# Varying a nanobody against a barstar domain-containing protein

A phenylalanine on a β-strand, neighbored by a helix bearing both hydrophobic and charged side chains, marked the site on this target, a barstar (barnase inhibitor) domain-containing protein. All structures and binding effects here were computed, so experiments might show something different.

Target sequence: MENDPVSFDLAVLAMEESADPATARAMFERCAFGRHDEGELDERVAGFYERLRSRFPDRPPHAVDLPWMSTPLAVGIDHVIMNLSFSSRSDAALRAIEELAGEFRLVIWDPQSQEAFLPAV

Starting nanobody: ELQLVESGGGLVQAGGSLTVSCAASGLVPLLGPMGWSRQAPGKERELVAEISHGGSANYADTVKGRFTISRDNAKNTLYLQMNSLKPEDTAMYYCAAKRAGRTGPFEHWGQGTQVTVSG

Folding the sequences together gives this model.
């Protein structure tokens, strides 16, 4: 019998104009499974990552409340891929991801549901 | 803790219209899908409509063309516009949601709002 998943992925993506789901999926697939674009680290991505890890450290030692199931976070020039616990201990991080993605104008991609989340602010 | 609170139910004549709303409050994580289910007395709860974070909606065949689901992500509010109401639409209507990244059934439920269609 298959067990329920213990973790899931979310990504934030530094997209240039449109946040349509097809474009977000294509970008995610390039970042996750292929070559990453070379270039300068996008300032929005850098800011997002530094703010997120200040609240939710992505390096050992292990703490019971940390949401990350894979560390360190996968940071590229235009994305961060986050592997989060399926349990409620990820709830605060999910709020923070939404808030920070809005602040830094990043798109959230959910590869499980194939859905792009447009930040409210 | 996430709380879902429905409102807008009431008594309406057959052929009438009604909008029900659901407000998410408390410590609201990033929500993926949201939806409406209903339960008539003596019957099992059935999915009425669901909507993704991006606005893609699915409807039960029994309400398709008459009901419209929508959401306001900035307010974490879900709506169901019900038109051409029939007595068989009488039920307790429940708001549901699950967190981003989740598959499978809805995780969070409201207490429900009663819709009664007479005539």
């Amino acid at each position: 019998m298959e067990n329920d998943p213990v973790s899931f992925d979310l990504a934030v993506l530094a997209m240039e104009e449109s946040a349509d789901p097809a474009t977000a999926r294509a970008m995610f697939e390039r970042c996750a499974f292929g070559r990453h674009d070379e270039g300068e680290l996008d300032e929005r991505v850098a800011g997002f990552y530094e703010r997120l890890r200040s609240r939710f450290p992505d390096r050992p030692p292990h703490a019971v409340d940390l949401p990350w199931m894979s560390t360190p976070l996968a940071v590229g020039i235009d994305h961060v891929i986050m592997n989060l616990s399926f349990s409620s201990r990820s709830d605060a991080a999910l709020r923070a991801i939404e808030e920070l993605a809005g602040e830094f104008r990043l798109v959230i991609w959910d590869p499980q549901s194939q859905e792009a989340f447009l930040p409210a602010v | 803790e996430l709380q879902l609170v429905e409102s807008g139910g009431g008594l309406v004549q057959a052929g009438g219209s009604l909008t029900v709303s659901c407000a998410a409050s408390g410590l609201v994580p990033l929500l993926g899908p949201m939806g409406w289910s209903r339960q008539a007395p003596g019957k099992e709860r059935e999915l009425v409509a669901e909507i993704s974070h991006g606005g893609s909606a699915n409807y039960a065949d029994t309400v398709k063309g008459r009901f419209t689901i929508s959401r306001d992500n900035a307010k974490n509010t879900l709506y169901l516009q019900m038109n051409s109401l029939k007595p068989e639409d009488t039920a307790m209507y429940y708001c549901a949601a699950k967190r981003a990244g989740r598959t499978g059934p809805f995780e969070h439920w409201g207490q429900g709002t009663q819709v009664t269609v007479s005539g």

Numbering runs sequentially along each chain, without an antibody scheme. Of the nanobody's binding loops, CDR1 lay against the target helix around Leu94, CDR2 met the strand carrying Phe117, and CDR3 reached target Phe86, Asp91 and Asp110. Each candidate was built on and compared with the baseline, the best design up to that point.

## L27D

Leu27 in CDR1 rested against target Arg95. Versus the baseline, the L27D variant was predicted to be about as good a binder, and it was not kept. Aspartate only grazed Arg95, forming no salt bridge, while other contacts shifted or lapsed. An opposite charge nearby was apparently not enough.

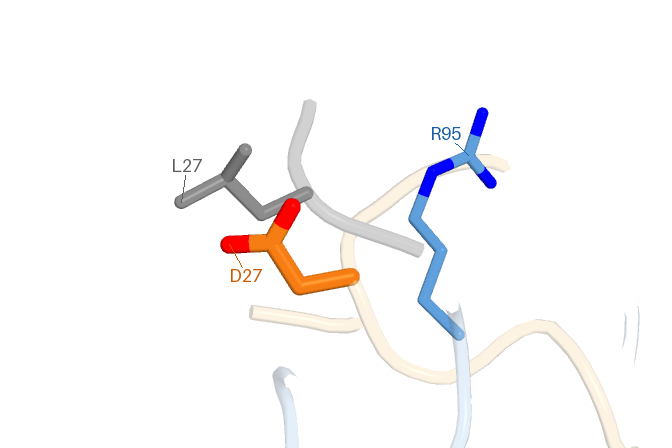
L27D beside target Arg95, with the old side chain gray, the new one orange and target residues blue. Each close-up shows one of several predicted models, with close polar atoms joined by dashes; the text goes by what most predictions agree on, which may be fewer bonds.

## G32Y and H53M

Gly32 in CDR1 grazed target Phe117, while His53 in CDR2 leaned on that ring and hydrogen-bonded through its backbone to target Glu115. For this pair, predicted binding was far lower. No reliable pose emerged, and neither substitution could be blamed alone.

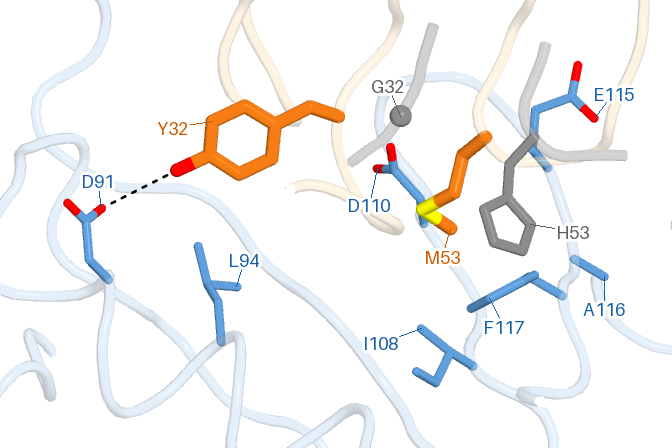
G32Y and H53M near target Glu115 and Phe117.

## P29L

Pro29 in CDR1 sat against target Asp91 and Leu94. After P29L, the nanobody was expected to hold on more loosely than the baseline. Its placement was uncertain, but proline's compact, rigid ring may have helped fit the loop to the helix.

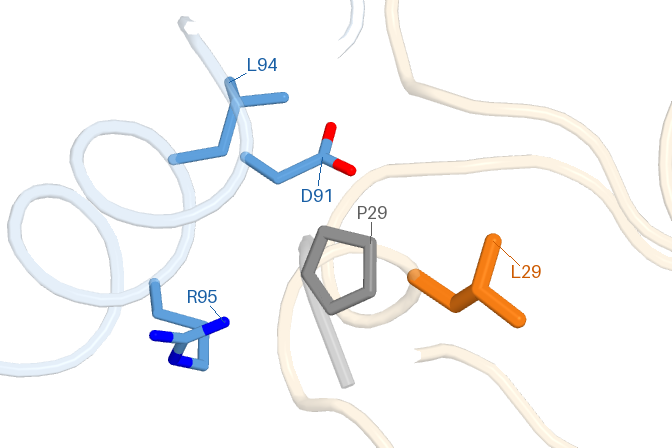
P29L laid onto the baseline pose, with target Asp91, Leu94 and Arg95.

## R102M

Arg102 in CDR3 lay against target Phe86 and hydrogen-bonded to its backbone. The R102M variant was modelled as a weaker binder than the baseline. Methionine preserved the packing but lost the bond. Nanobody Arg99 gained hydrogen bonds to the target backbone at Phe86 and Ser87, seemingly too little to compensate.

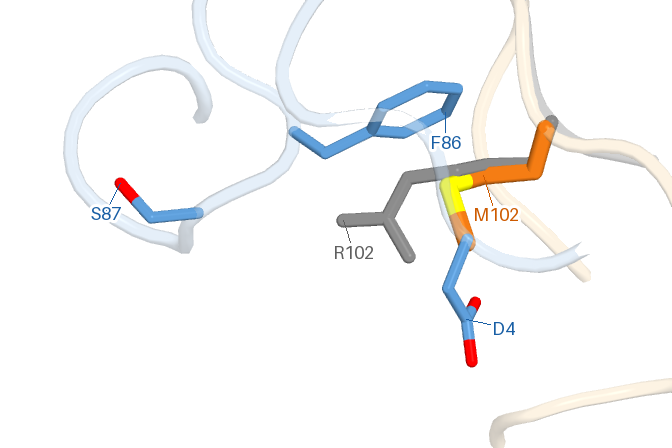
R102M with target Phe86 and Ser87.

## P29W and G32Y

Aromatic rings replaced CDR1's Pro29, which touched target Asp91 and Leu94, and Gly32, which brushed target Phe117. Computed binding was much lower. The candidate had no dependable pose, perhaps because the loop could not house so much bulk.

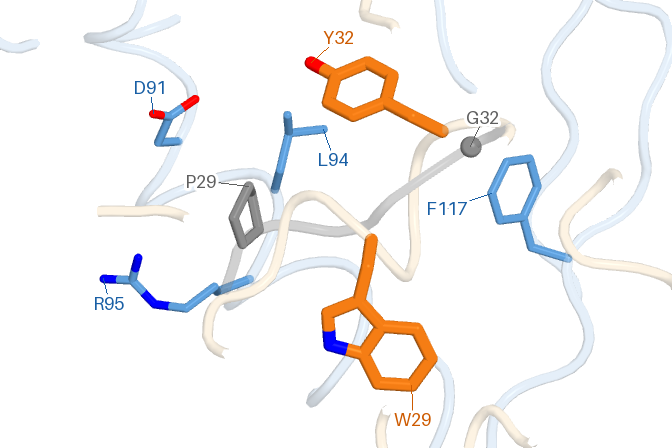
P29W and G32Y laid onto the baseline pose, with target Asp91, Leu94 and Phe117.

## H53M and G101Q

His53 in CDR2 and Gly101 in CDR3 made backbone hydrogen bonds to target Glu115 and Asp110, respectively. After both substitutions, the predicted hold was far looser than the baseline's. No trustworthy contacts explained why. Glycine permits unusual backbone angles, which may have mattered, but H53M could also have been responsible.

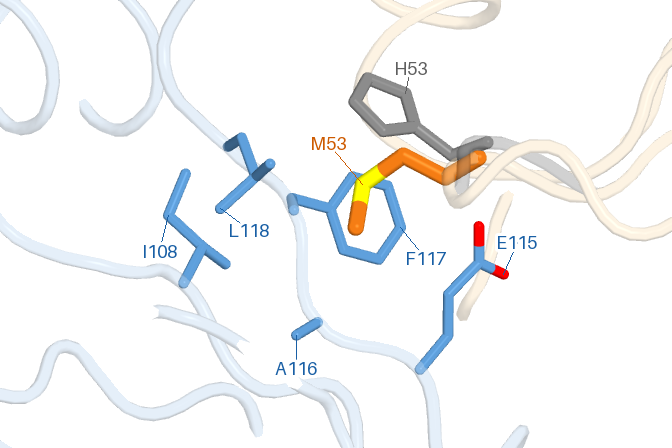
H53M laid onto the baseline pose, with target Glu115 and Phe117.

## G54I

Gly54 in CDR2 offered only a backbone hydrogen bond to target Glu115. Versus the baseline, the G54I variant was predicted to be the stronger binder, and it became the new baseline. Isoleucine nestled against target Pro21, Ala116, Phe117 and Leu118. Covering this hydrophobic patch probably outweighed the loss of the bonds from nanobody positions 53 and 54 to Glu115.

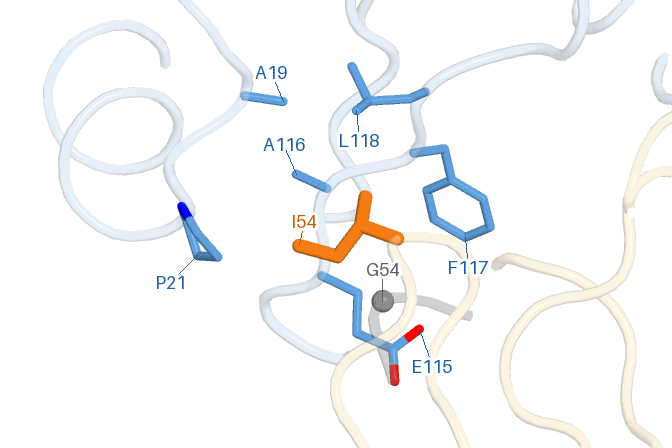
G54I with target Pro21, Ala116, Phe117 and Leu118.

## P29R and L31F

In CDR1, Pro29 contacted target Asp91 and Leu94, whereas Leu31 scarcely reached target Phe117. For P29R with L31F, modelled binding was far lower. The pose was unresolved. The result fitted a preference for proline at 29, though the share due to L31F was unknown.

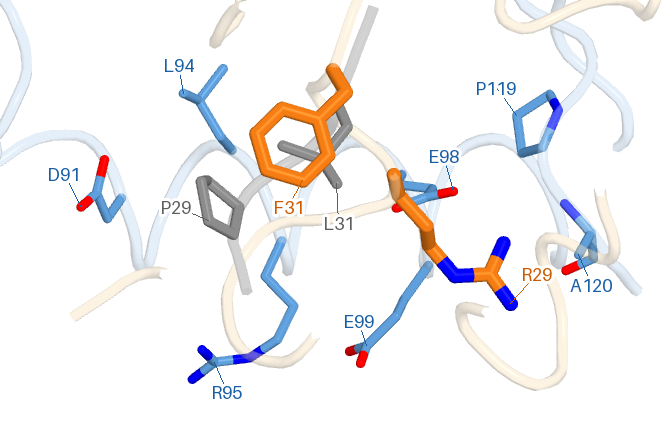
P29R and L31F laid onto the baseline pose, with target Asp91, Leu94, Glu98 and Pro119.

## R99K

Arg99 in CDR3 formed a salt bridge with target Asp91. After R99K, the nanobody was expected to hold on more tightly than the baseline, and the substitution was carried forward. Lysine kept the bridge, and neighboring Ala100 gained contact with target Leu10. The slimmer cation may have let the loop settle closer.

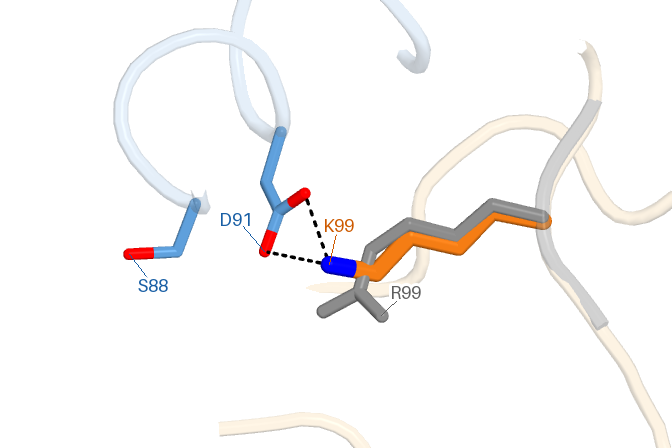
R99K with target Ser88 and Asp91.

## R102Y and T103L

In CDR3, Arg102 engaged target Phe86, and Thr103 lay against target Gln112 and Ser113. The double variant was computed to be a much weaker binder than the baseline. It could not be placed reliably. Losing arginine's hydrogen bond or putting leucine beside polar residues might each have contributed.

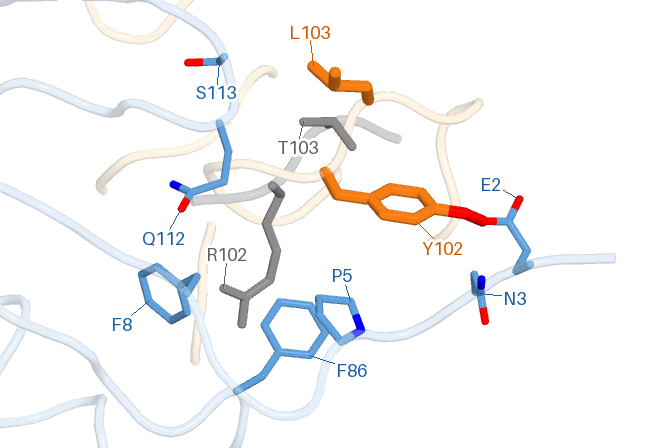
R102Y and T103L with target Phe86, Gln112 and Ser113.

## T103S

This substitution removed just a methyl group from Thr103, the CDR3 residue touching target Gln112 and Ser113. For T103S, predicted binding was far lower. Serine made no lasting target contact, and nanobody Leu27 lost its packing against target Ala92. Threonine's branch probably supplied contact and steadied the loop.

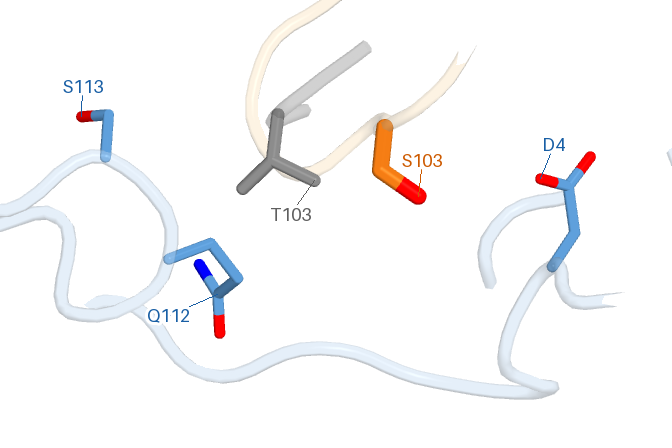
T103S with target Gln112 and Ser113.

## R102I

Isoleucine replaced CDR3's Arg102, which touched target Phe86 and bonded to its backbone. Afterward, the modelled grip was far looser than the baseline's, with no convincing pose. Like methionine, isoleucine lacks a side-chain hydrogen-bond donor, and its short, branched shape may also have cost the packing.

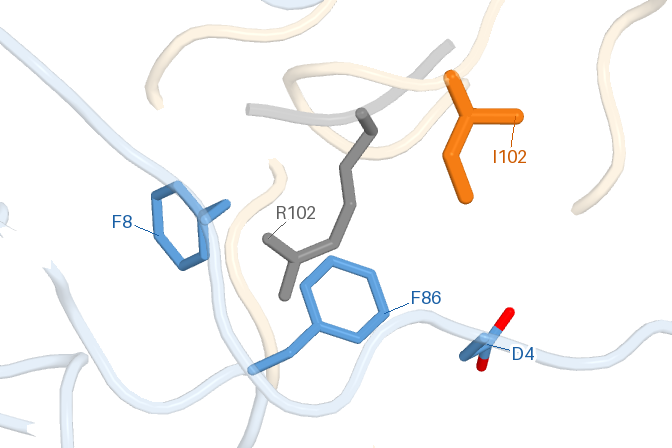
R102I with target Phe8 and Phe86.

## L30F

Leu30 in CDR1 sat among target Leu94, Glu98, Ile108 and Phe117. Against the baseline, the L30F variant was predicted to be by far the weaker binder. Its position was uncertain, but this largely hydrophobic pocket was plausibly too snug for a broad, flat ring.

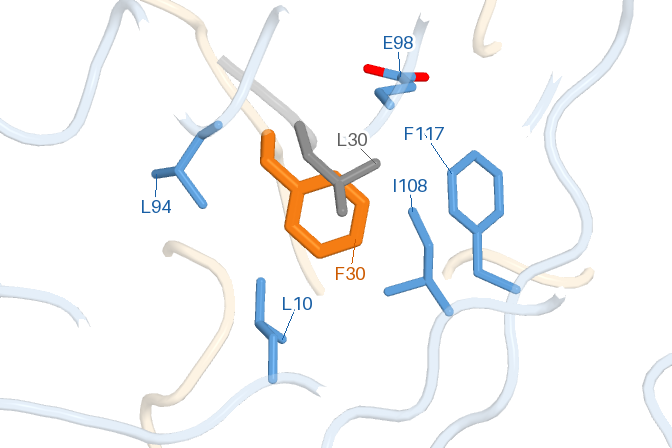
L30F with target Leu94, Glu98, Ile108 and Phe117.

## G32S

Gly32 in CDR1 only skimmed target Glu115 and Phe117. For G32S, computed binding was much lower, and no clear pose emerged. Together with the tyrosine-containing pairs, this suggested that the position needed glycine's small size or backbone freedom.

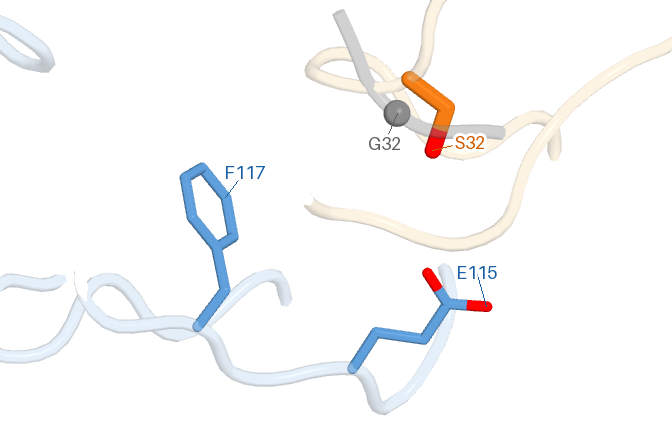
G32S with target Glu115 and Phe117.

## S52T and H53Y

In CDR2, Ser52 brushed target Glu115 and His53 rested on target Phe117. After S52T and H53Y, the nanobody was predicted to hold on more tightly, and both joined the baseline. Thr52 still hardly met Glu115, whereas Tyr53 hydrogen-bonded to target Glu98 and lay against it, Phe117 and Pro119. Tyrosine's longer reach offered a plausible explanation, although neither substitution was tested alone.

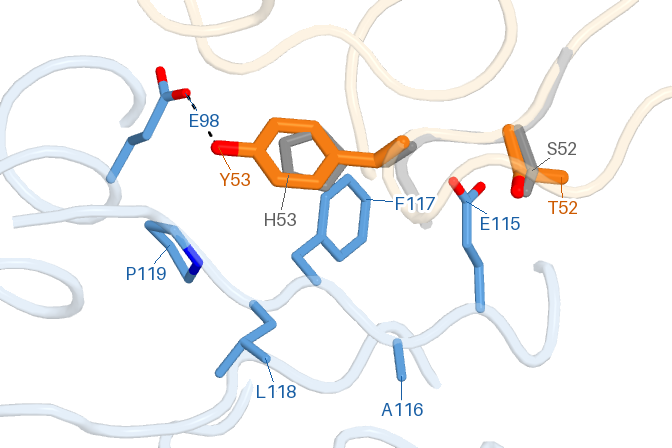
S52T and H53Y with target Glu98, Glu115, Phe117 and Pro119.

## T52R and A100W

Thr52 in CDR2 grazed target Glu115, and Ala100 in CDR3 fitted against target Leu10 and Phe117. Versus the baseline, this variant was expected to be a far weaker binder. It lacked a reliable pose, and either large side chain could have crowded the interface.

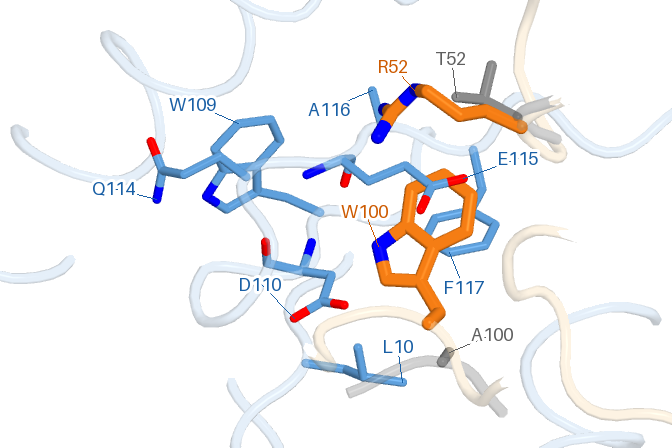
T52R and A100W laid onto the baseline pose, with target Leu10, Glu115 and Phe117.

## T52V

Valine exchanged a hydroxyl for a methyl on CDR2's Thr52, which only lightly touched target Glu115. Predicted binding was far lower. The pose was uncertain, and the earlier contacts did not explain the drop. The hydroxyl shared by serine and threonine may have supported the loop's shape.

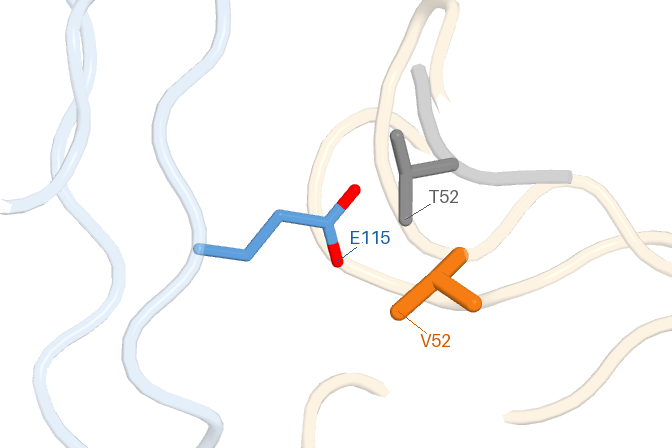
T52V laid onto the baseline pose, with target Glu115.

## Y53R and I54K

In CDR2, Tyr53 engaged target Glu98, Phe117 and Pro119, while Ile54 covered target Pro21, Phe117 and Leu118. After these substitutions, the computed hold was far looser than the baseline's. Arg53 formed a salt bridge with Glu98 and still touched Phe117, but Lys54 made only glancing contacts and nanobody Ala100 lost Phe117. The new charge pair apparently could not repay the lost packing.

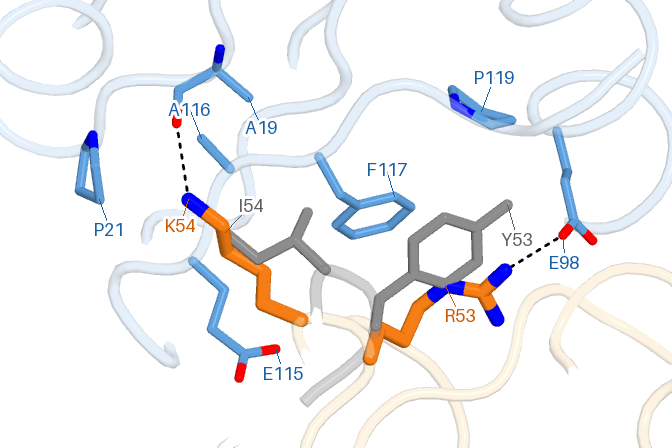
Y53R and I54K with target Pro21, Glu98, Phe117 and Pro119.

## The resulting design

The best design combined S52T, H53Y, G54I and R99K, and was predicted to bind far better than the starting nanobody.

Final sequence: ELQLVESGGGLVQAGGSLTVSCAASGLVPLLGPMGWSRQAPGKERELVAEITYIGSANYADTVKGRFTISRDNAKNTLYLQMNSLKPEDTAMYYCAAKKAGRTGPFEHWGQGTQVTVSG

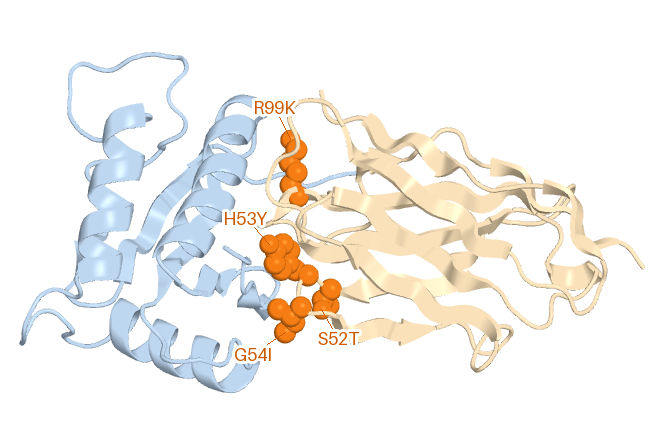
The final complex, with the target pale blue, the nanobody pale orange and the substituted side chains as orange spheres.

## What this target wants from a binder

The predictions favored well-fitted hydrophobic cover around target Phe117: leucine at nanobody position 30, isoleucine at 54 and, alongside Thr52, a tyrosine at 53 that also reached target Glu98. In CDR3, they favored Lys99 for target Asp91, Arg102 for the backbone of target Phe86, and Thr103 beside target Gln112. The nanobody's small Ala100 and Gly101 also carried contacts, though they were changed only in pairs.

The predictions also favored keeping the nanobody's Pro29, Gly32 and a hydroxyl at 52, probably for loop shape. They argued against extra bulk at positions 29, 30 and 32, purely hydrophobic replacements at 102, and trading CDR2's packing for positive charge.